# Substitutions in a helical minibinder against a Pseudomonas DUF4376 protein

The starting design is a 73-residue, three-helix minibinder that lays its second helix across a DUF4376 domain-containing protein from Pseudomonas. Every structure and binding outcome here comes from prediction, and none from measurement.

Target sequence: MHYFIDAAGNVFAFVNETQAPEGLSPISESDALALAAAPSPEVDYPAVIAAERYRRERVGVSVNGFVIDTSREGQALIAGAAVSAIIDPAYTCNWKTGNGFIALNASELLGLATAVRTHVQACFDRELALLRAVENGEYRDPMLLEGWPEPAPDPAANVGLPPDPQ

Starting binder sequence: SEREAIRRIVDRLREVFERYRFRSLRELGQVFAEPLLKVLRGASPEDRDFVRELFEELWEEAAERFEERRRAQ

Co-folded model of the target and the binder:
């Protein structure tokens, strides 16, 4: 195992030196262990968990084979469309997805809004569970990578996604 | 035993990494470092090679899944 550090002080581990991207500086295992052993003022578990939740929040959600944007901008756009769909049952629009534009009626828009809300809520529920684990002394580092909602069931069907679906 | 505890940690990490979609080898390298160094620091000197071997296998498995996914595209 070969260890590296970036300018921000993040430590990386690779089996082969050639796998490390440009801009990383090599360090010894002894130096890497010393960095891991230091009482870390930057181990702010709420901030680390919130950053991971934010990343997971934005991965998108698959609805009927389309990847729907779950970024804060995507959440705001679908919420606005959902209000129009509630007010007018005959509402229709063309919705930009990662796969192109799709025509949606009011019922379909409400379905998308529900799927986006469910995904976002699952991310916040996992964040809360991790924060409780920290408080109870039960937190383990692998837990940060598990328990999040899955991003998409059919990622191969969405290869070549266009830029930001706003 | 200590080795059994280490193997349980690695087995749990393997399950997580099988489901997690790394976006790059940079991300894999960064995510991998902290759990490896924590286990390695807590291991007795005679178990450190055991830790390194298990984590190298785990790293190679995760990297192979990432490369397979990339080649299929």
């Amino acid at each position: 195992m070969h260890y590296f550090i970036d300018a921000a002080g993040n430590v990386f581990a690779f089996v082969n030196e050639t796998q490390a991207p440009e801009g990383l500086s090599p360090i010894s295992e002894s130096d890497a262990l010393a960095l891991a052993a230091a009482p870390s003022p930057e181990v702010d578990y709420p901030a680390v968990i919130a950053a991971e939740r934010y990343r997971r929040e934005r991965v998108g959600v698959s609805v009927n084979g389309f990847v729907i944007d779950t970024s804060r901008e995507g959440q705001a756009l679908i919420a606005g469309a959902a209000v129009s769909a509630i007010i007018d049952p005959a509402y229709t629009c063309n919705w930009k997805t990662g796969n192109g534009f799709i025509a949606l009626n009011a019922s379909e828009l409400l379905g998308l809004a529900t799927a986006v809300r469910t995904h976002v809520q699952a991310c916040f529920d996992r964040e809360l569970a991790l924060l409780r684990a920290v408080e109870n002394g039960e937190y383990r580092d692998p837990m940060l990578l598990e328990g999040w909602p899955e991003p998409a069931p059919d990622p191969a069907a969405n290869v070549g996604l266009p830029p930001d679906p706003q | 035993s200590e080795r059994e505890a280490i193997r349980r940690i690695v087995d749990r990490l393997r399950e997580v990494f099988e489901r997690y979609r790394f976006r790059s080898l940079r991300e894999l390298g960064q995510v991998f470092a902290e759990p490896l160094l924590k286990v390695l620091r807590g291991a007795s000197p005679e178990d450190r090679d055991f830790v390194r071997e298990l984590f190298e296998e785990l790293w190679e498995e995760a990297a192979e899944r990432f490369e397979e996914r990339r080649r299929a595209q």

In the binder's helix 2, Gly29 makes a backbone hydrogen bond to Ala13 on a target strand, and Leu37 nestles among target Tyr3, Ala32, Leu33 and Ala36. On one flank, helix 3 sets Trp59 against target Met1, Phe14, Val15 and Gln19. On the other, helix 1 reaches target Pro142 and Leu145.

## Trial 1: F17M, Y20N, F32K, Y55 in place of Phe (F55Y)

Together, F17M, Y20N, F32K and F55Y are predicted to be severely damaging relative to the starting design, which remains the incumbent. Binder Phe17 and Tyr20 originally cover target Leu145, Tyr20 hydrogen-bonds to target Arg55, and Phe32 meets target Met1. The variant cannot be placed reliably, perhaps because so much aromatic surface goes at once.

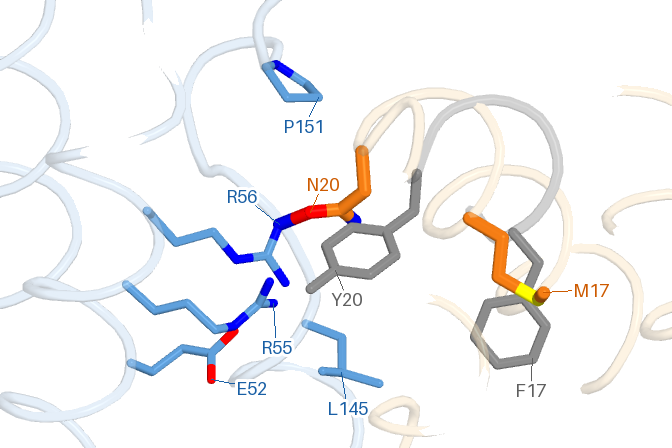
Y20N and F17M near target Arg55, Arg56 and Leu145, with old side chains gray, new ones orange and target residues blue. Only one of the repeated predictions is pictured each time, with dashes for its possible hydrogen bonds; the text counts only contacts that most of the models share.

## Trial 2: R26A, R41L

R26A with R41L is predicted to be advantageous, and the pair is carried forward. Binder Ala26 gives up a salt bridge to target Asp6 and contact with Phe12, keeping Pro21. Where binder Arg41 meets only target Ala37, leucine also reaches Leu33 and Ala36. Fuller coverage of this nonpolar helix face plausibly outweighs the lost charge pair.

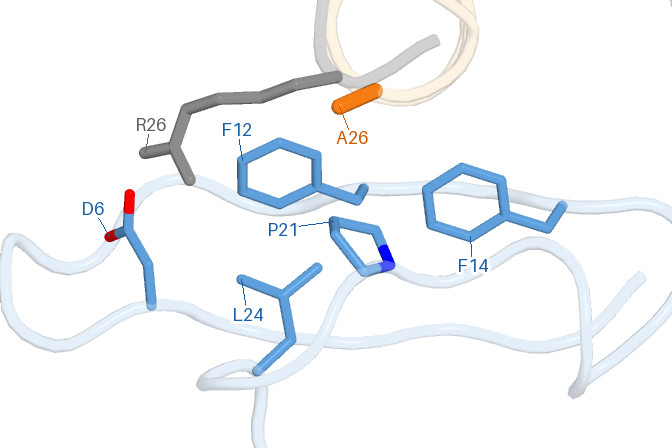
R26A beside target Asp6, Phe12 and Pro21.

## Trial 3: Q30R, A63M

Q30R and A63M are predicted to be tolerated, with no real change, so the incumbent stays. Binder Arg30 keeps the contact with target Phe12 and adds a hydrogen bond to Asn10, while binder Met63 only grazes target Gln19. The new hydrogen bond may simply replace one with water.

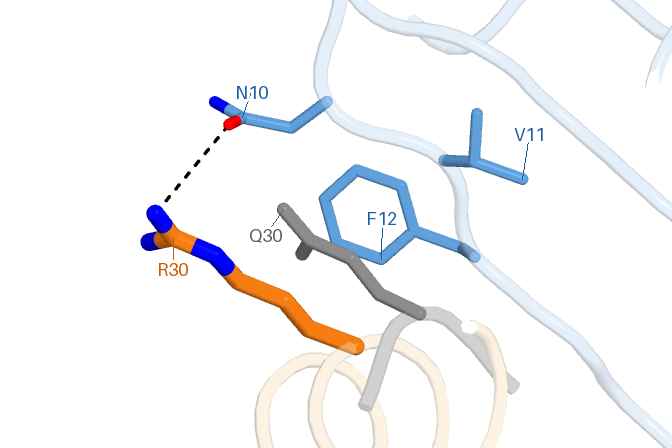
Q30R with target Asn10, Val11 and Phe12.

## Trial 4: L13I, V16L, K38F, L41R

The set L13I, V16L, K38F and L41R is predicted to be damaging. The binder shifts, and its positions 13, 16 and 38 lose their respective contacts with target Pro142, Glu146 and Ala36. Binder Arg41 hydrogen-bonds to the target's Ala36 backbone but abandons Leu33. Thinner packing from both helices is a likely cause.

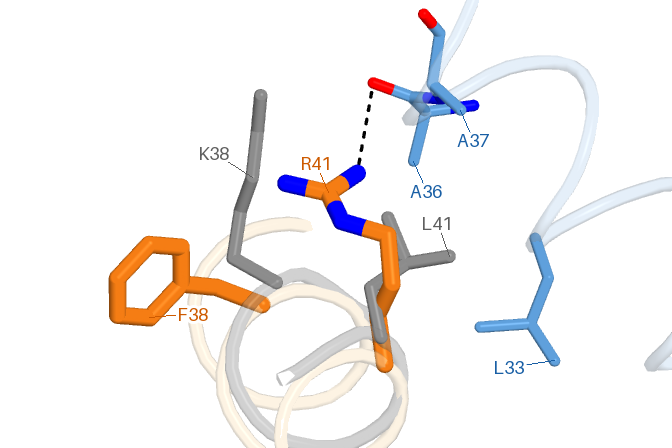
L41R and K38F alongside target Leu33, Ala36 and Ala37.

## Trial 5: G29V, V31W

G29V plus V31W is predicted to be highly damaging, leaving no dependable binding geometry. In the incumbent, binder Gly29 bonds backbone to backbone with target Ala13, and Val31 rests against target Leu145. A branched side chain could block that close approach, or tryptophan could be too large for its place.

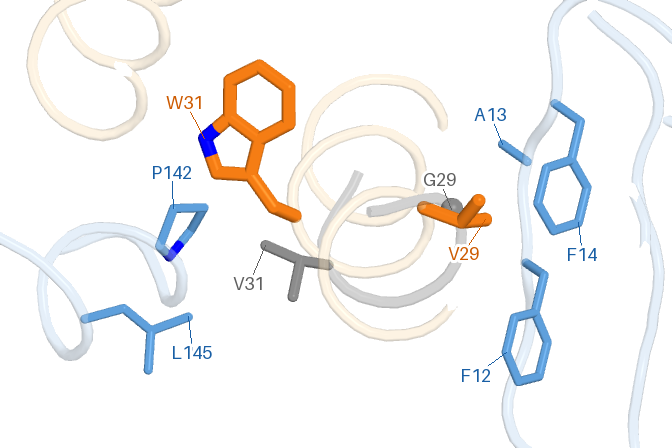
G29V and V31W overlaid on the incumbent's pose, near target Phe12, Ala13 and Leu145.

## Trial 6: R19Y, A26R

Combining R19Y and A26R is predicted to be tolerated, about level with the incumbent, and neither is kept. Binder Arg26 recovers target Asp6 and Phe12, while position 19 has no lasting contact either way. This suggests that position 26 accepts both residues, and that the gain in trial 2 owes more to Leu41.

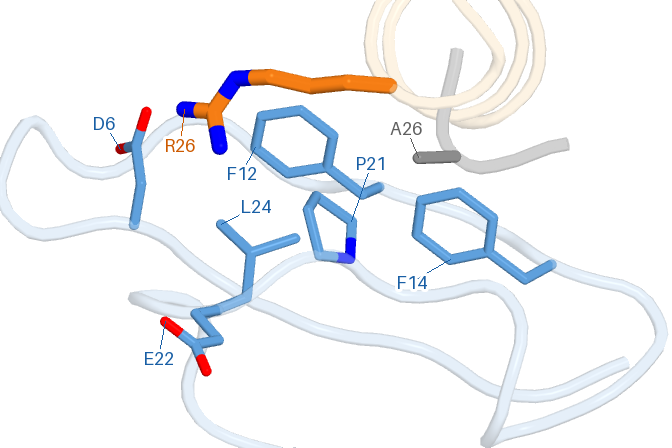
A26R beside target Asp6, Phe12 and Pro21.

## Trial 7: L37W, R52H

L37W and R52H are predicted to be strongly damaging, and the complex becomes uncertain. Tryptophan probably overfills the site that binder Leu37 occupies between target Tyr3 and the neighbouring helix. Histidine, shorter and mostly neutral, is also unlikely to preserve binder Arg52's salt bridge to target Glu29.

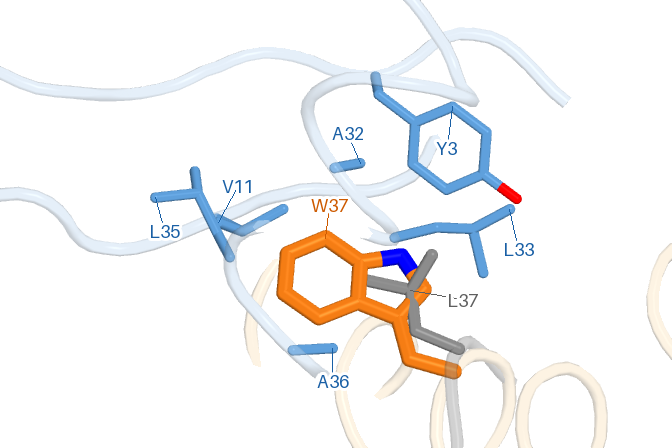
L37W overlaid on the incumbent's pose, among target Tyr3, Ala32, Leu33 and Ala36.

## Trial 8: L13M, L36A, L40F, L41R

Introducing L13M, L36A, L40F and L41R is predicted to be damaging. Binder Phe40 adds contact with target Glu29, but the binder moves: its position 13 loses target Pro142, 36 loses Met1 and Tyr3, and 41 loses Leu33. Again, reduced nonpolar packing seems the best explanation.

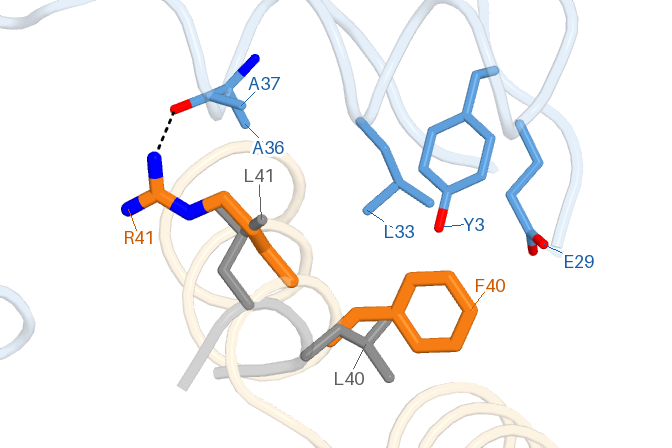
L41R and L40F with target Glu29, Leu33, Ala36 and Ala37.

## Trial 9: R19E, L37Y

R19E with L37Y is predicted to be very damaging, and no trustworthy placement emerges. Binder Arg19 has no stable target partner in the incumbent, so suspicion falls on Tyr37, which would bring a bulky ring and a hydroxyl into a largely nonpolar site.

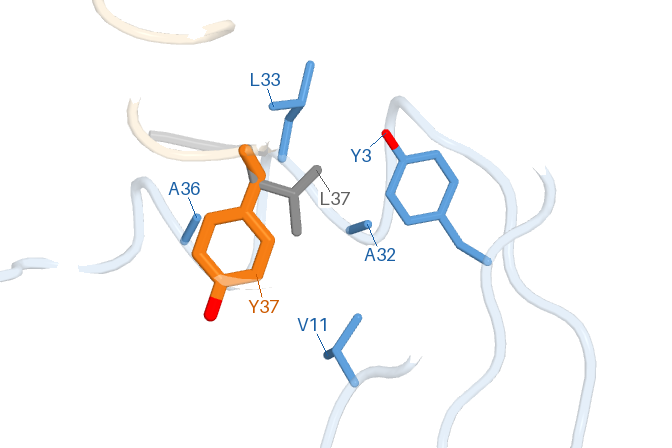
L37Y with target Tyr3, Val11, Leu33 and Ala36.

## Trial 10: L25I, A26S, L37I, E56R

As a group, L25I, A26S, L37I and E56R are predicted to be severely damaging, with the binder's position unresolved. Binder Glu56 hydrogen-bonds to the backbone of target Met1, a role arginine may fill poorly so near the amino terminus. Isoleucine's earlier branching might also spoil the fit at binder position 37, but these effects cannot be separated.

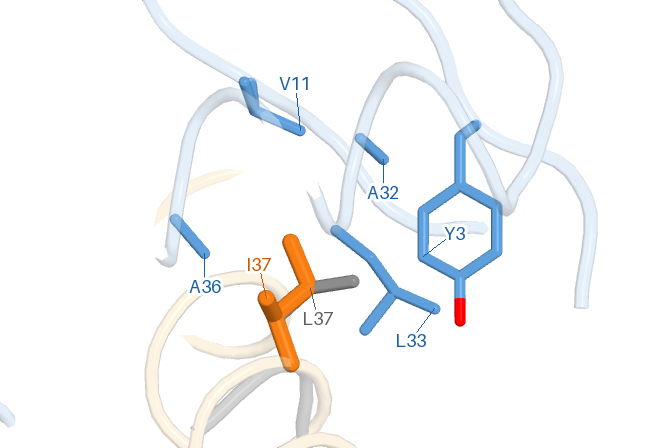
L37I overlaid on the incumbent's pose, near target Tyr3, Ala32, Leu33 and Ala36.

## Trial 11: P35A, L36I, L37E, K38L

P35A, L36I, L37E and K38L are predicted to be heavily damaging. There is no credible complex to inspect, but burying glutamate where binder Leu37 sits should be costly. Leucine at binder position 38 also cannot reproduce a lysine side chain's hydrogen bond to the target's Ala36 backbone.

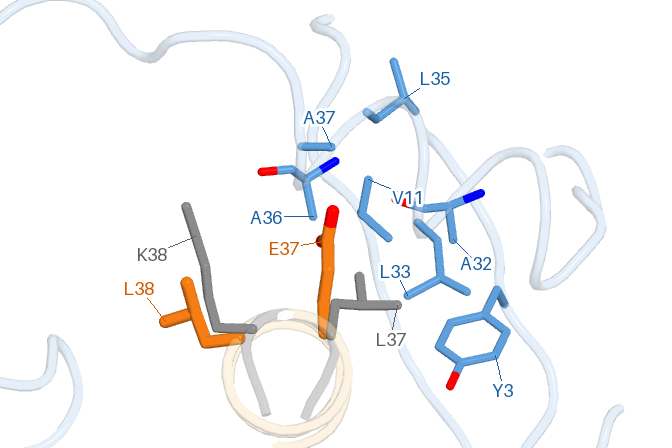
L37E and K38L overlaid on the incumbent's pose, near target Tyr3, Leu33 and Ala36.

## Trial 12: F17E, L37D

The pair F17E and L37D is predicted to be very damaging, again without a settled binding mode. Aspartate would put charge into the nonpolar site of binder Leu37. Binder Phe17 has no persistent target contact in this incumbent, though replacing it could disturb the binder's own fold.

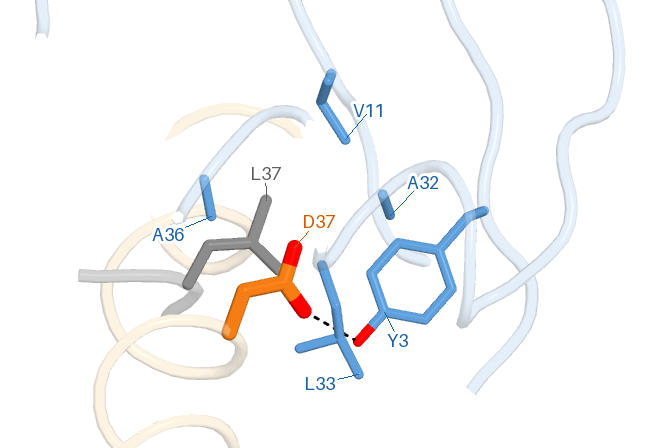
L37D with target Tyr3, Ala32, Leu33 and Ala36.

## Trial 13: F32E, L36I, K38A, R52K

F32E, L36I, K38A and R52K are predicted to be strongly advantageous, and all join the incumbent. Binder Glu32 only brushes target Met1, Ile36 keeps that methionine but loses target Tyr3, and Lys52 preserves the salt bridge to target Glu29. Binder position 38 trades its bond to target Ala36 for contact with Arg140.

Those local changes hardly explain the gain. Helix 1, however, now engages more fully: binder Arg8 forms a salt bridge with target Glu138, Ile9 lies against that glutamate, and Leu13 reaches target Met143. Better seating of this flank may be the reason, though no single substitution can take the credit.

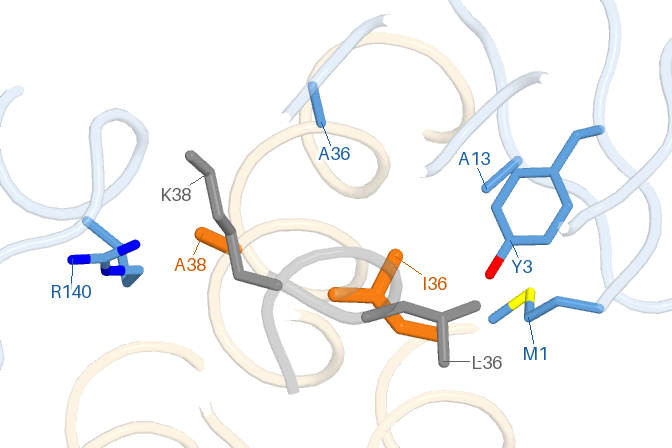
L36I and K38A with target Met1, Tyr3, Ala36 and Arg140.

## Trial 14: F17I, R19P, F55Y, E60K

Adding F17I, R19P, F55Y and E60K is predicted to be severely damaging, and the placement becomes unreliable. In the new incumbent, binder Arg19 forms salt bridges with target Glu146 and Glu150 and bonds to the Trp148 backbone. Proline would remove these and probably distort the helix. Binder Phe17's contact with target Pro142 and Glu60's with target Val15 are also at risk.

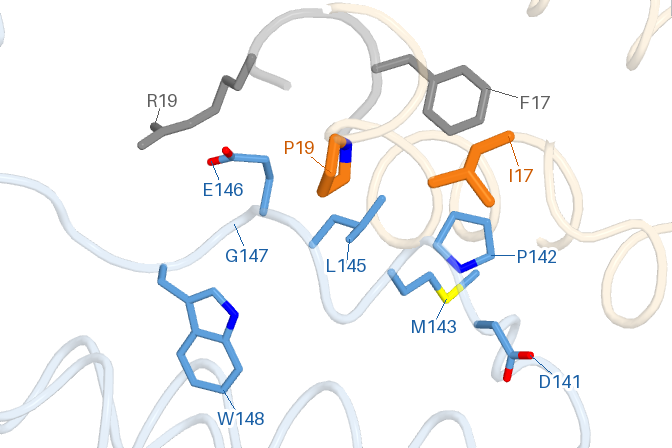
R19P and F17I overlaid on the incumbent's pose, near target Pro142, Glu146 and Trp148.

## Trial 15: V31F, E32S, E34Q, K52E

Taken together, V31F, E32S, E34Q and K52E are predicted to be highly damaging. Binder Phe31 keeps target Leu145 but loses Pro142, and binder Gln34 forfeits the salt bridge to target Arg140. Binder Glu52 gains a hydrogen bond to target Met1 but faces the like charge of Glu29. Helix 1's recent gains vanish too, so both charge matching and seating appear to suffer.

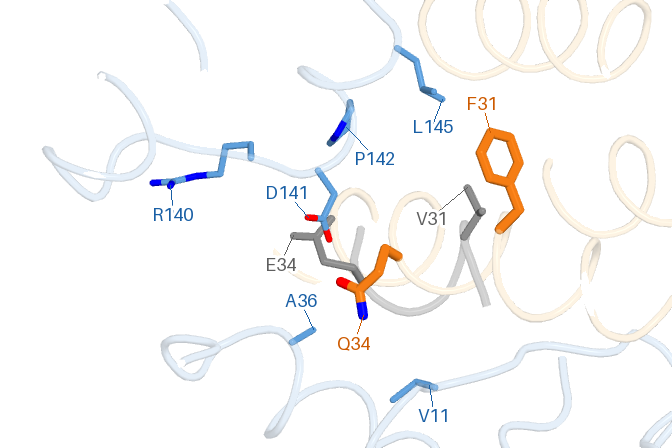
E34Q and V31F beside target Arg140, Asp141, Pro142 and Leu145.

## Trial 16: L13V, Q30Y, A33S, K52Y

L13V, Q30Y, A33S and K52Y are predicted to be strongly damaging, yielding no convincing complex. Binder Gln30 and Ala33 lie against target Phe12, where bulk or a hydroxyl may fit badly. Binder Val13 would have less reach toward target Pro142 and Met143, and Tyr52 offers target Glu29 no positive charge.

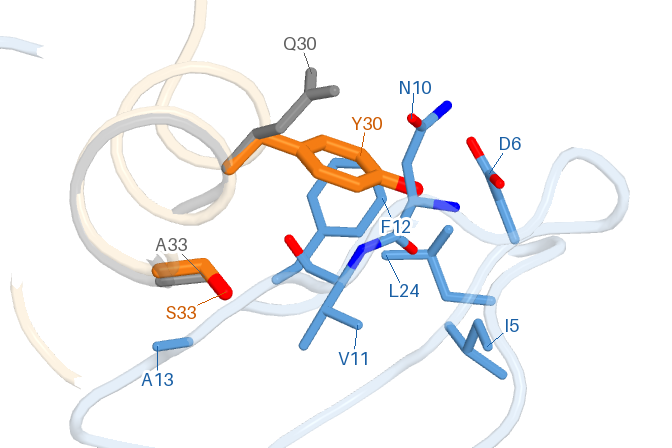
Q30Y and A33S overlaid on the incumbent's pose, near target Asn10, Val11 and Phe12.

## The design with R26A, F32E, L36I, K38A, R41L and R52K

The best design combines the substitutions of trials 2 and 13, and is predicted to be far better than the start.

Final binder sequence: SEREAIRRIVDRLREVFERYRFRSLAELGQVEAEPILAVLLGASPEDRDFVKELFEELWEEAAERFEERRRAQ

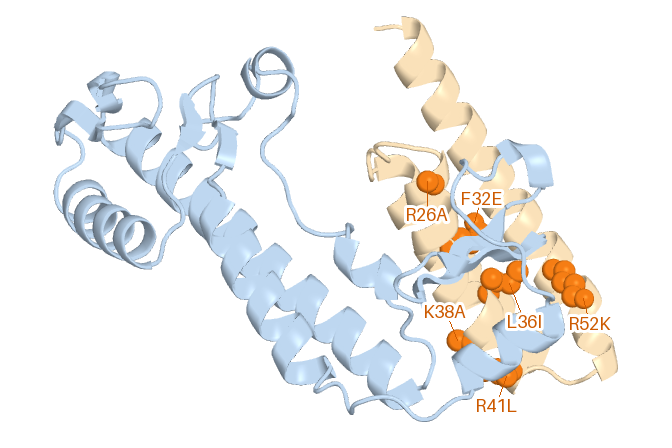
The final complex, with the target pale blue, the binder pale orange and the substituted side chains as orange spheres.

## What this target wants

The predictions favor a closely fitted helix 2, with binder Leu37 and Leu41 covering the nonpolar surface around target Leu33 and Ala36. Every variant replacing Leu37 fares much worse, although each carries other substitutions. The favored design also keeps binder Gly29 and Ala33 small against the target strand, and Val31 compact beside target Pro142 and Leu145. Binder Trp59 makes broad contacts, but is never varied.

Around this centre, the models favor complementary charge: binder Lys52 or Arg52 for target Glu29, Glu34 for target Arg140, Arg8 for target Glu138, and Arg19 for target Glu146 and Glu150. Extra polar contacts from binder positions 26 and 30 bring no evident gain. The predictions argue against aromatic or acidic residues at binder position 37, bulk at 29 and 31, proline at 19, and changes that draw Leu13 away from target Pro142 and Met143.